Single changes in a nanobody designed against a CENP-V/GFA domain-containing protein

The target is a CENP-V/GFA domain-containing protein from Pseudomonadota.

Target sequence: MPAPLSGSCLCGAIRYTIGAPVTELRACHCKHCQKSSGAGGSVNAMMPSSAFTITQGTPKRFDVKADSGRSLCRYFCVDCGSPIYSHRATTPETVSVRIGTVDNAGDMKITGNIWTRSARPWATIGPETKQFPGQPDAPPAR

Starting nanobody (VHH), numbered sequentially like the target: QVQLVETGGGLVQPGGSLRLSCTASGFDFSDSFMTWYRQAPGKQRELVAVIDGRDGTQNYTDSVRGRFTISRDNTKNMVYLQMNSLKPEDTAVYYCNVFLHRSWGQGTQVTVSS

The two are predicted to dock like this:
Amino acid sequence: MPAPLSGSCLCGAIRYTIGAPVTELRACHCKHCQKSSGAGGSVNAMMPSSAFTITQGTPKRFDVKADSGRSLCRYFCVDCGSPIYSHRATTPETVSVRIGTVDNAGDMKITGNIWTRSARPWATIGPETKQFPGQPDAPPAR
Amino acid sequence: QVQLVETGGGLVQPGGSLRLSCTASGFDFSDSFMTWYRQAPGKQRELVAVIDGRDGTQNYTDSVRGRFTISRDNTKNMVYLQMNSLKPEDTAVYYCNVFLHRSWGQGTQVTVSS
């Protein structure tokens, strides 16, 4: 999907733009993504923070220690609950956008599935996607 | 609604020091990552430093690491950039911002020349 892209939370209080093309999505099946979505996992677009801009509103921050032991900063709309984006506390230069909030998805598709060992019984994981039982890469030591 | 006011810029000789200040309002300051950016003439704006409001964790671009120090005062809604060992290539307009926000203040000019 070519840039620029726009998106919002359910109630419209939070709005954003993405200044880079998005075509490849990652589904995360970890327990934290199950709880934060309520839908068995999350679907995310990874990008440099320079590509992602909040244009309206201020999402609320909730920090959680991921199963990997790293702290993750999650951001959501306090008015409607929509999750918007997250980043690691130690590497804010890369953001993960909850791409279900994007206005036009176009030709975006899930190309990778991570944390498949904790996937719910109802999860659909395309056999053609890259599949990882946990994280595909270890985080930097800190 | 976010408002950002940068001060403390000026003309300084190579090897000198400056301390920039930023007053911020219109958002939950103590919960935010705050940033300093700079833009040299004819160049794109670049990230210089970032500081977490919750635990004070700092990160820096390689070209300023060891020379610049970002800090904050959550009781005053202020962010600072202490710039030491200044070089001509540090000449730029410096901006503070809340991380990922679109709106910018006026910035403050830093000029390093003999």

All structures and binding outcomes below are predictions from modeled complexes, not measurements.

1. F99→Y adds a hydroxyl to an aromatic ring in the binder's CDR3. The starting design cannot be placed reliably on the target, so F99 has no assignable partners. The substitution reduces predicted affinity. The variant's placement is also uncertain, which leaves no contacts to explain the loss.

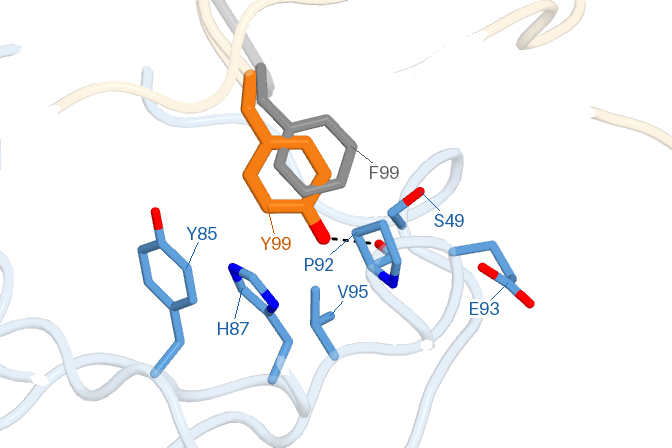
Close-up of F99→Y, with the old side chain in gray, the new one in orange and target residues S49, Y85, H87, P92, E93 and V95 in blue. In every panel, a dashed line is a polar contact in that particular model; some don't hold up in repeat predictions, and the text doesn't count them.

2. F99→R replaces the same ring with a flexible, positively charged side chain. Modeling suggests that the binder loses affinity relative to the starting design. No dependable pose emerges, although both results so far would fit a position that disfavors added polarity.

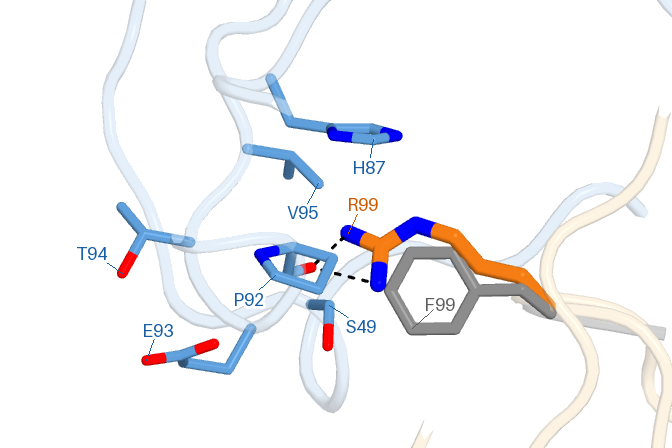
F99→R, shown with target residues S49, H87, P92, E93, T94 and V95.

3. F33→A trims a CDR1 phenylalanine, whose contacts are likewise undefined, to a methyl group. With this change in place, the binder is predicted to underperform the starting design. Removing the ring may take away useful nonpolar surface, but the modeled complex is too uncertain to show this.

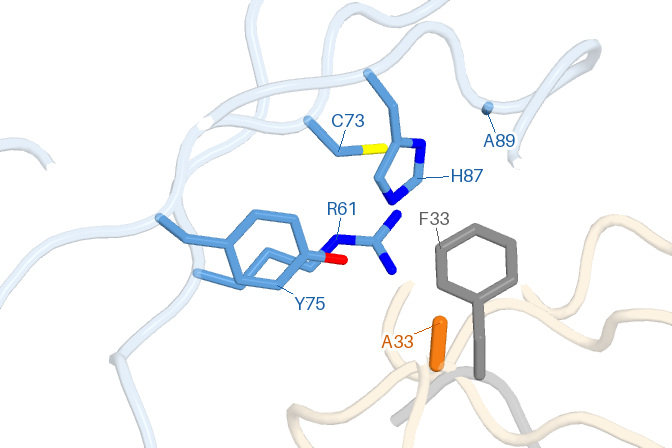
F33→A, shown with target residues R61, C73, Y75, H87 and A89.

4. D31→Y exchanges an acidic CDR1 residue, with no established partner, for a large neutral ring. Engineered into the starting design, the change loosens predicted binding. The binder still has no settled position, so the effects of losing charge and adding bulk cannot be separated.

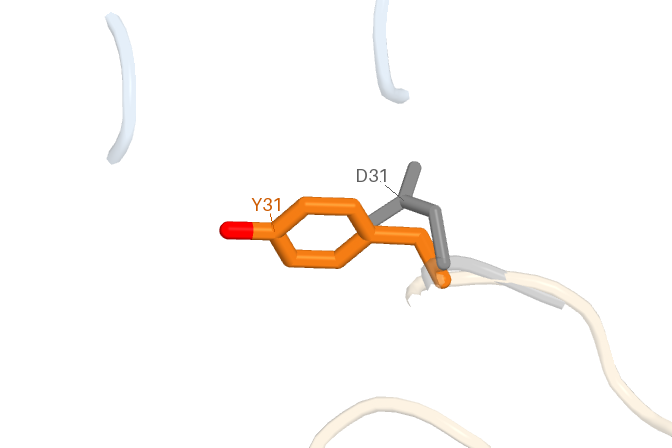
D31→Y, with the earlier binder superposed on the new pose and no target residue near enough to draw.

5. L100→R puts a positive charge in place of a CDR3 leucine whose surroundings are unresolved. Introducing it is expected to lower binding. The pose remains doubtful; a charge would be costly if this side chain has to be buried.

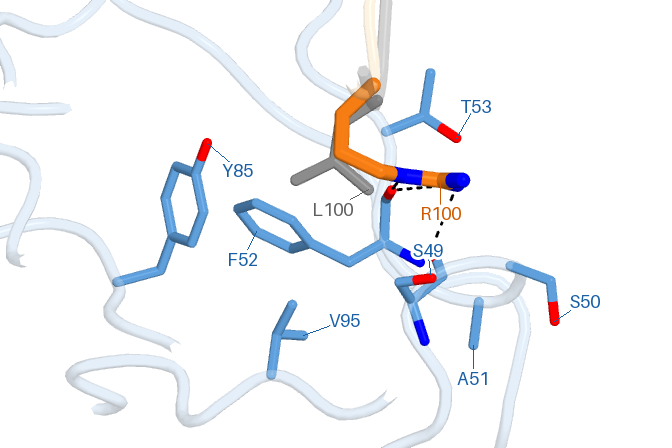
L100→R, shown with target residues S49, S50, A51, F52, T53, Y85 and V95.

6. F33→Q returns to the CDR1 phenylalanine, still without defined contacts, and substitutes a polar amide. The substitution reduces predicted affinity and yields no trustworthy pose. Together with alanine, glutamine suggests that side-chain length alone does not replace the ring.

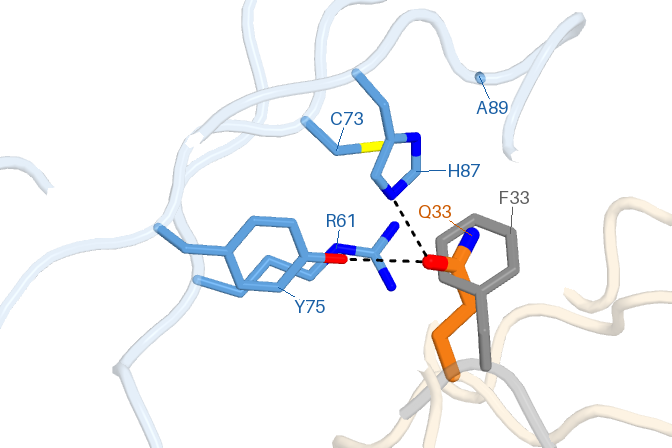
F33→Q, shown with target residues R61, C73, Y75, H87 and A89.

7. F99→L keeps this CDR3 position hydrophobic but removes its aromatic ring. Modeling suggests that the binder loses affinity, again without a clear placement. Polarity therefore cannot account for every loss at position 99, and the shape of phenylalanine may also matter. The starting design remains the best design so far.

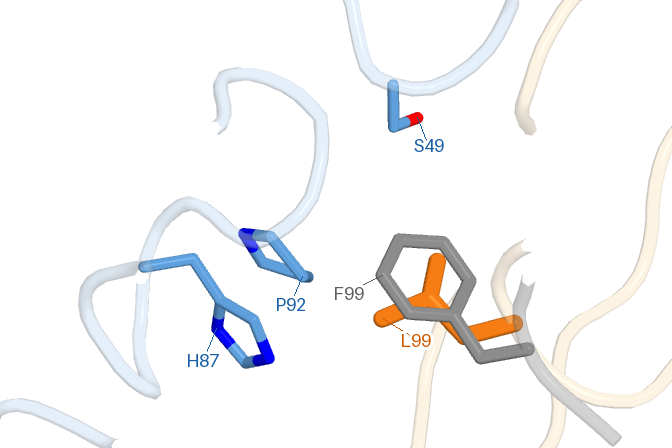
F99→L, shown with target residues S49, H87 and P92.

8. T57→Y replaces a small CDR2 residue, with no assignable contacts, by a large aromatic one. With this change in place, the binder is predicted to outbind the starting design. The complex now has a credible pose, in which Y57 rests against T90 in a target loop. The longer side chain probably reaches surface that threonine cannot, helping to fix the binder's orientation. T57→Y is carried forward.

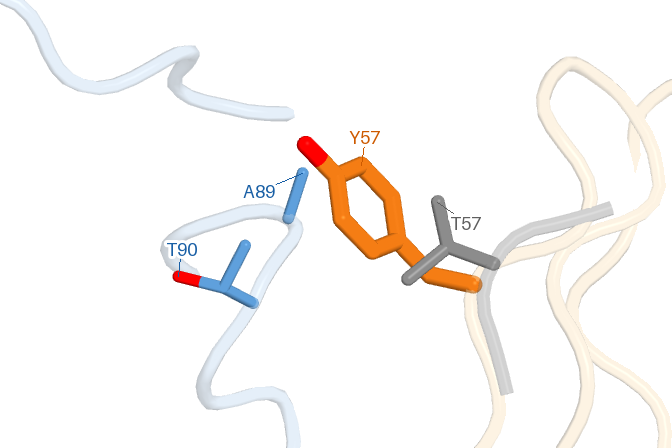
T57→Y, shown with target residues A89 and T90.

9. R102→N alters a CDR3 residue that lies against target T55 and forms a main-chain hydrogen bond with the backbone of target I54. Engineered into the best design so far, the change tightens predicted binding. N102 keeps that bond and packs against target T53 instead. Beside it, binder H101 gives up a hydrogen bond to the backbone of target G57 and comes to touch target T58. A shorter, neutral side chain may let CDR3 sit more comfortably along this target strand. R102→N is retained alongside T57→Y.

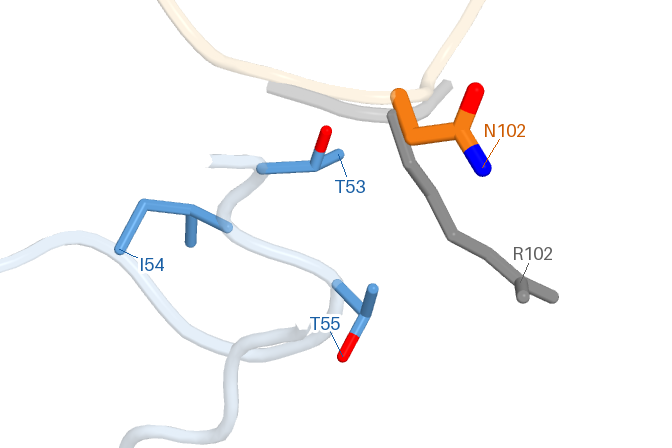
R102→N, shown with target residues T53, I54 and T55.

10. L100→F enlarges a CDR3 residue that nestles among target S49, F52, Y85 and V95 while its main chain bonds to the backbone of target I54. Introducing it is expected to lower binding sharply. The variant can no longer be positioned with confidence. A likely reason is that this largely hydrophobic pocket accommodates leucine but not a wider, rigid ring.

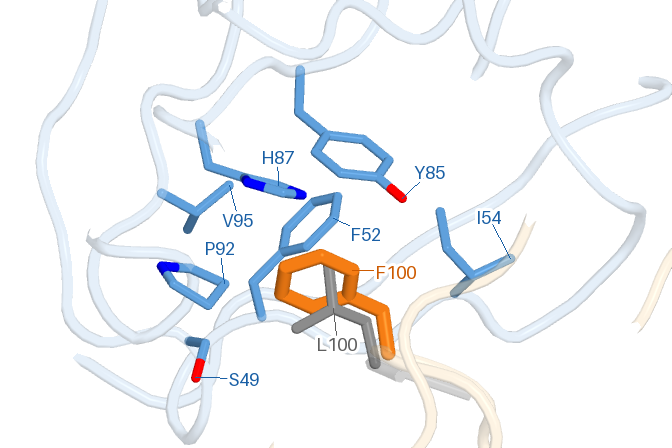
L100→F, shown with target residues S49, F52, I54, Y85, H87, P92 and V95.

11. R54→Y removes a CDR2 arginine that forms a salt bridge with target D63. The arginine also packs against target R61, despite their like charges, and hydrogen-bonds to its backbone. The substitution greatly reduces predicted affinity, and the pose becomes unreliable. Tyrosine cannot form the salt bridge, which apparently outweighs any relief from repulsion by R61.

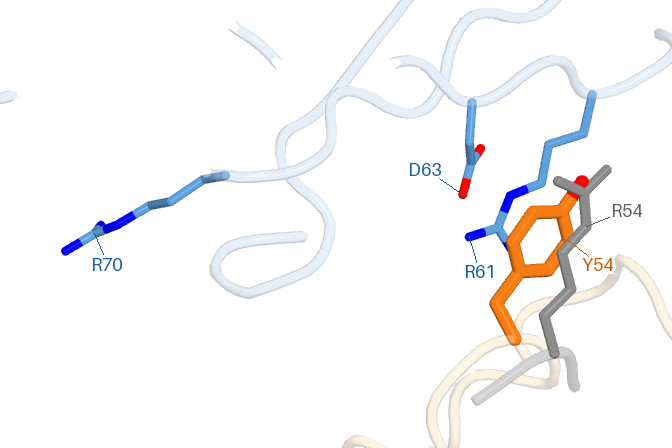
R54→Y, shown with target residues R61, D63 and R70.

12. F33→D places a carboxylate where the CDR1 ring contacts target R61, C73, H87 and P92. Modeling suggests that the binder loses much of its affinity. No convincing pose remains, even though target R61 might have offered a complementary charge. Since alanine and glutamine also fare worse in the starting design, this patch probably needs a broad nonpolar face.

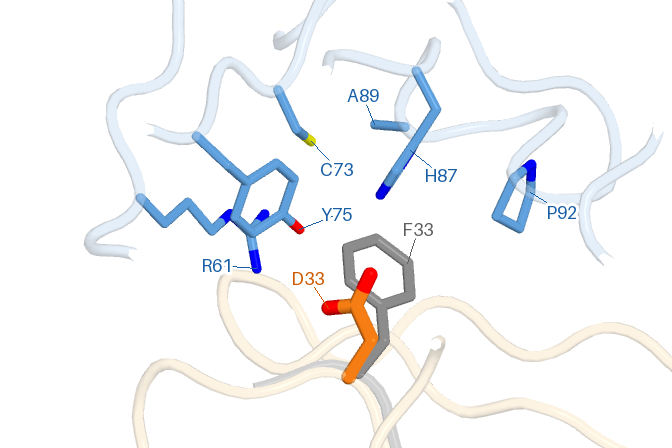
F33→D, with the variant superposed on the earlier design's pose, shown with target residues R61, C73, Y75, H87, A89 and P92.

13. R54→W substitutes the largest aromatic side chain for the arginine that pairs with target D63 and lies along target R61. With this change in place, the binder is predicted to fall far short of the best design so far. As with tyrosine, its placement becomes uncertain. Both results suggest that aromatic surface cannot stand in for arginine's charge and flexible reach.

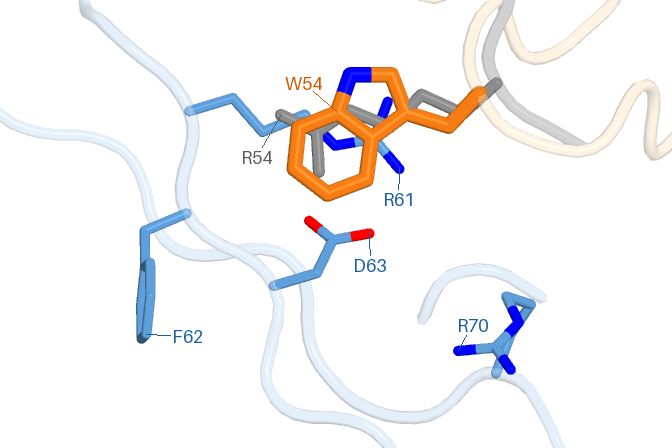
R54→W, shown with target residues R61, F62, D63 and R70.

14. F99→I puts a β-branched side chain in place of the CDR3 ring, which now packs against target S49 and P92. Engineered into the best design so far, the change loosens predicted binding. I99 touches only P92, and neighboring contacts shift. Binder L100 loses its backbone bond to target I54, and binder H101 leaves target I54 and T58. Binder N102 gains contact with target S50 and hydrogen bonds to the backbones of target S49 and F52, evidently without compensating. Phenylalanine may be the right shape both to span its partners and to hold CDR3 in register.

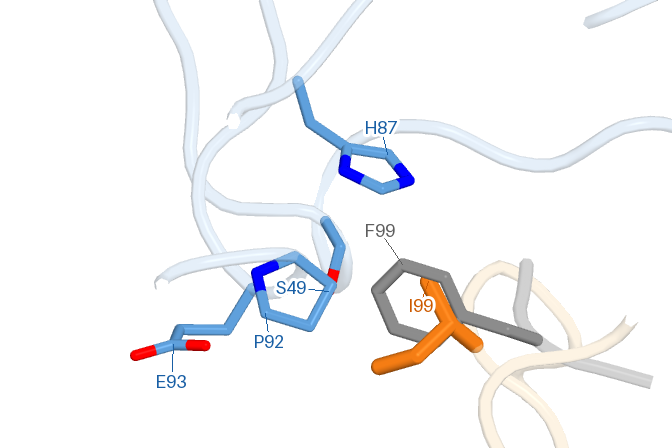
F99→I, shown with target residues S49, H87, P92 and E93.

15. S32→H enlarges a CDR1 serine that makes no persistent contact with the target. Introducing it is expected to raise binding substantially. H32 hydrogen-bonds to the backbone of target P59 and packs against P59 and Y75. Adjacent binder D31 now packs against target K60 and R61, and its main chain bonds to target Y75, while binder R54 loses its bond to the R61 backbone. Histidine seems to fill unused space with a ring that can both pack and hydrogen-bond, steadying CDR1 against the target. S32→H joins the changes carried forward.

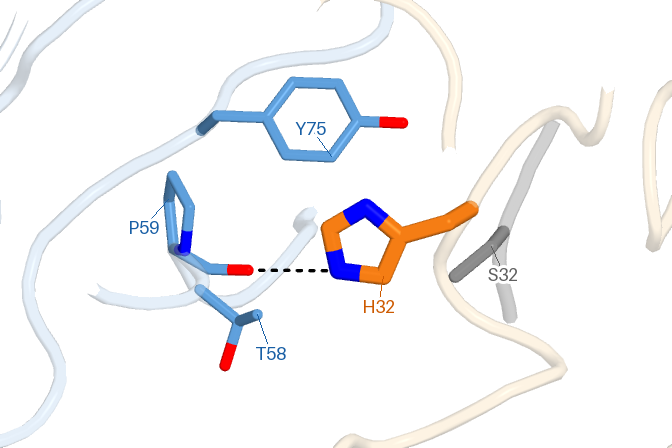
S32→H, shown with target residues T58, P59 and Y75.

16. L100→H places a polar ring in the pocket that leucine occupies among target S49, F52, Y85 and V95. The substitution reduces predicted affinity. H100 preserves those contacts and the backbone bond to target I54, and even adds hydrogen bonds to target Y85 and the backbone of P92. Elsewhere, binder D31 loses its bond to target Y75. The new bonds may not repay the cost of burying a polar group. Taken with arginine and phenylalanine, this points to a pocket that prefers a medium-sized aliphatic residue.

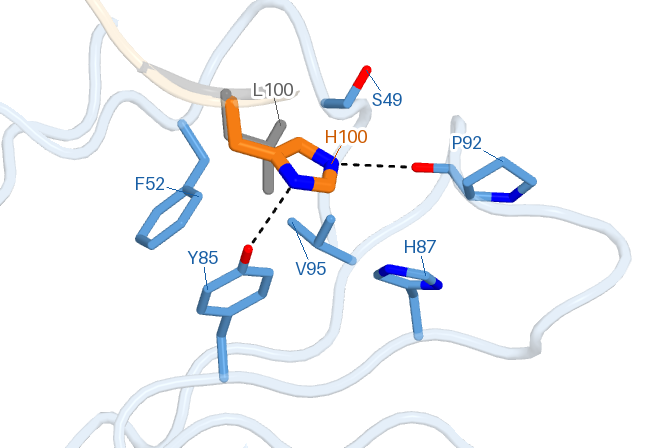
L100→H, shown with target residues S49, F52, Y85, H87, P92 and V95.

17. D31→Q neutralizes and lengthens a CDR1 residue that forms a salt bridge with target K60, packs against K60 and R61, and bonds through its main chain to R61 and Y75. Modeling suggests that the binder loses affinity. Q31 packs against and hydrogen-bonds with R61, which binder F33 also touches, but it no longer engages K60 or Y75. Binder D28 loses its own salt bridge to K60, and binder H32 stops packing against Y75. A negative charge probably anchors CDR1 on this basic strand, consistent with the earlier loss on changing D31 to tyrosine.

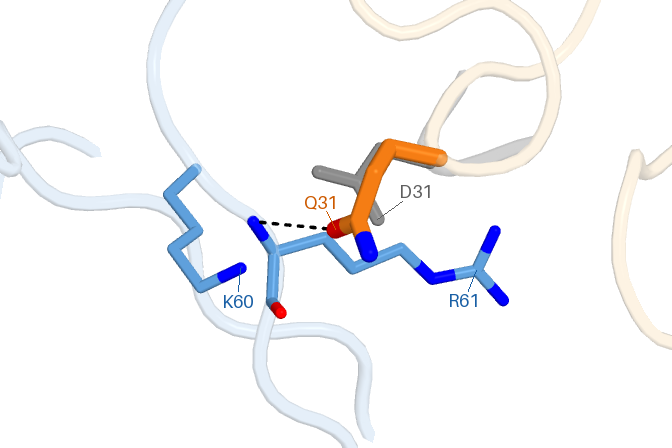
D31→Q, shown with target residues K60 and R61.

18. Q58→T shortens a CDR2 residue that has no lasting contact with the target. With this change in place, the binder is predicted to roughly match the best design so far. The threonine also stays clear of the target, which probably explains the tolerance. Binder N102 loses its backbone bond to target I54, with no evident net effect. The change is not carried forward.

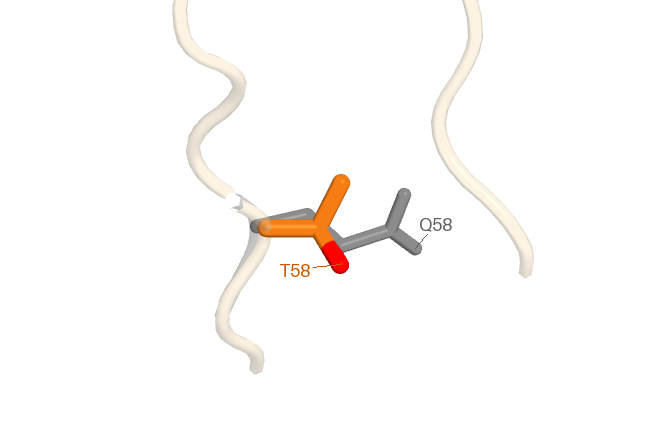
Q58→T, with no target residue near enough to draw.

The best design overall is variant 15, which carries S32→H + T57→Y + R102→N. It is predicted to bind far better than the starting design, and its interface is modeled with confidence.

Final sequence: QVQLVETGGGLVQPGGSLRLSCTASGFDFSDHFMTWYRQAPGKQRELVAVIDGRDGYQNYTDSVRGRFTISRDNTKNMVYLQMNSLKPEDTAVYYCNVFLHNSWGQGTQVTVSS

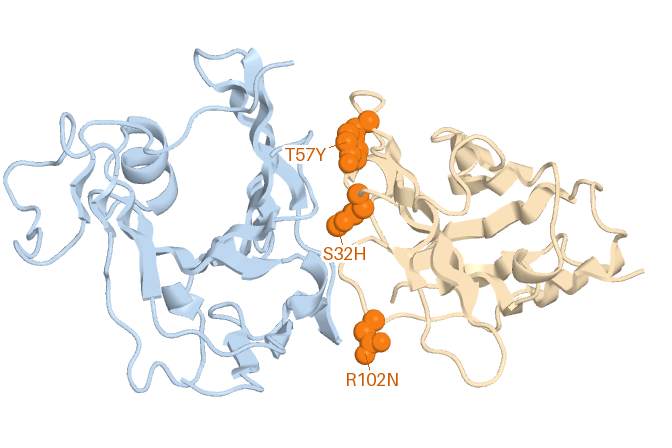
The whole final complex, with the target in pale blue, the binder in pale orange and the side chains that differ from the start as orange spheres.

Along the target's basic K60 and R61, the predictions favor acidic binder residues. D31 and D28 pair with K60 and D52 pairs with R61, although only D31 is tested. Binder position 54 favors arginine, which reaches target D63. Histidine at 32 supplies both packing and a hydrogen bond at the site formed by target P59 and Y75.

Elsewhere the predictions favor closely fitted packing. Binder F33 covers target C73, H87, A89 and P92, binder Y57 lies on target T90 and P92, and binder F99 spans target S49 and P92. Position 100 favors leucine in the pocket lined by target S49, F52, Y85 and V95. The main chains of binder L100 and N102 bond to target I54, and asparagine is preferred to arginine at 102, beside target T53. Binder position 58 tolerates threonine.

The predictions disfavor neutral replacements at 31, small or polar residues at 33, aromatic rings at 54, rings or positive charge at 100, and every tested replacement of F99. Extra hydrogen bonds do not by themselves improve predicted binding when they put a polar group in a nonpolar pocket or displace existing contacts.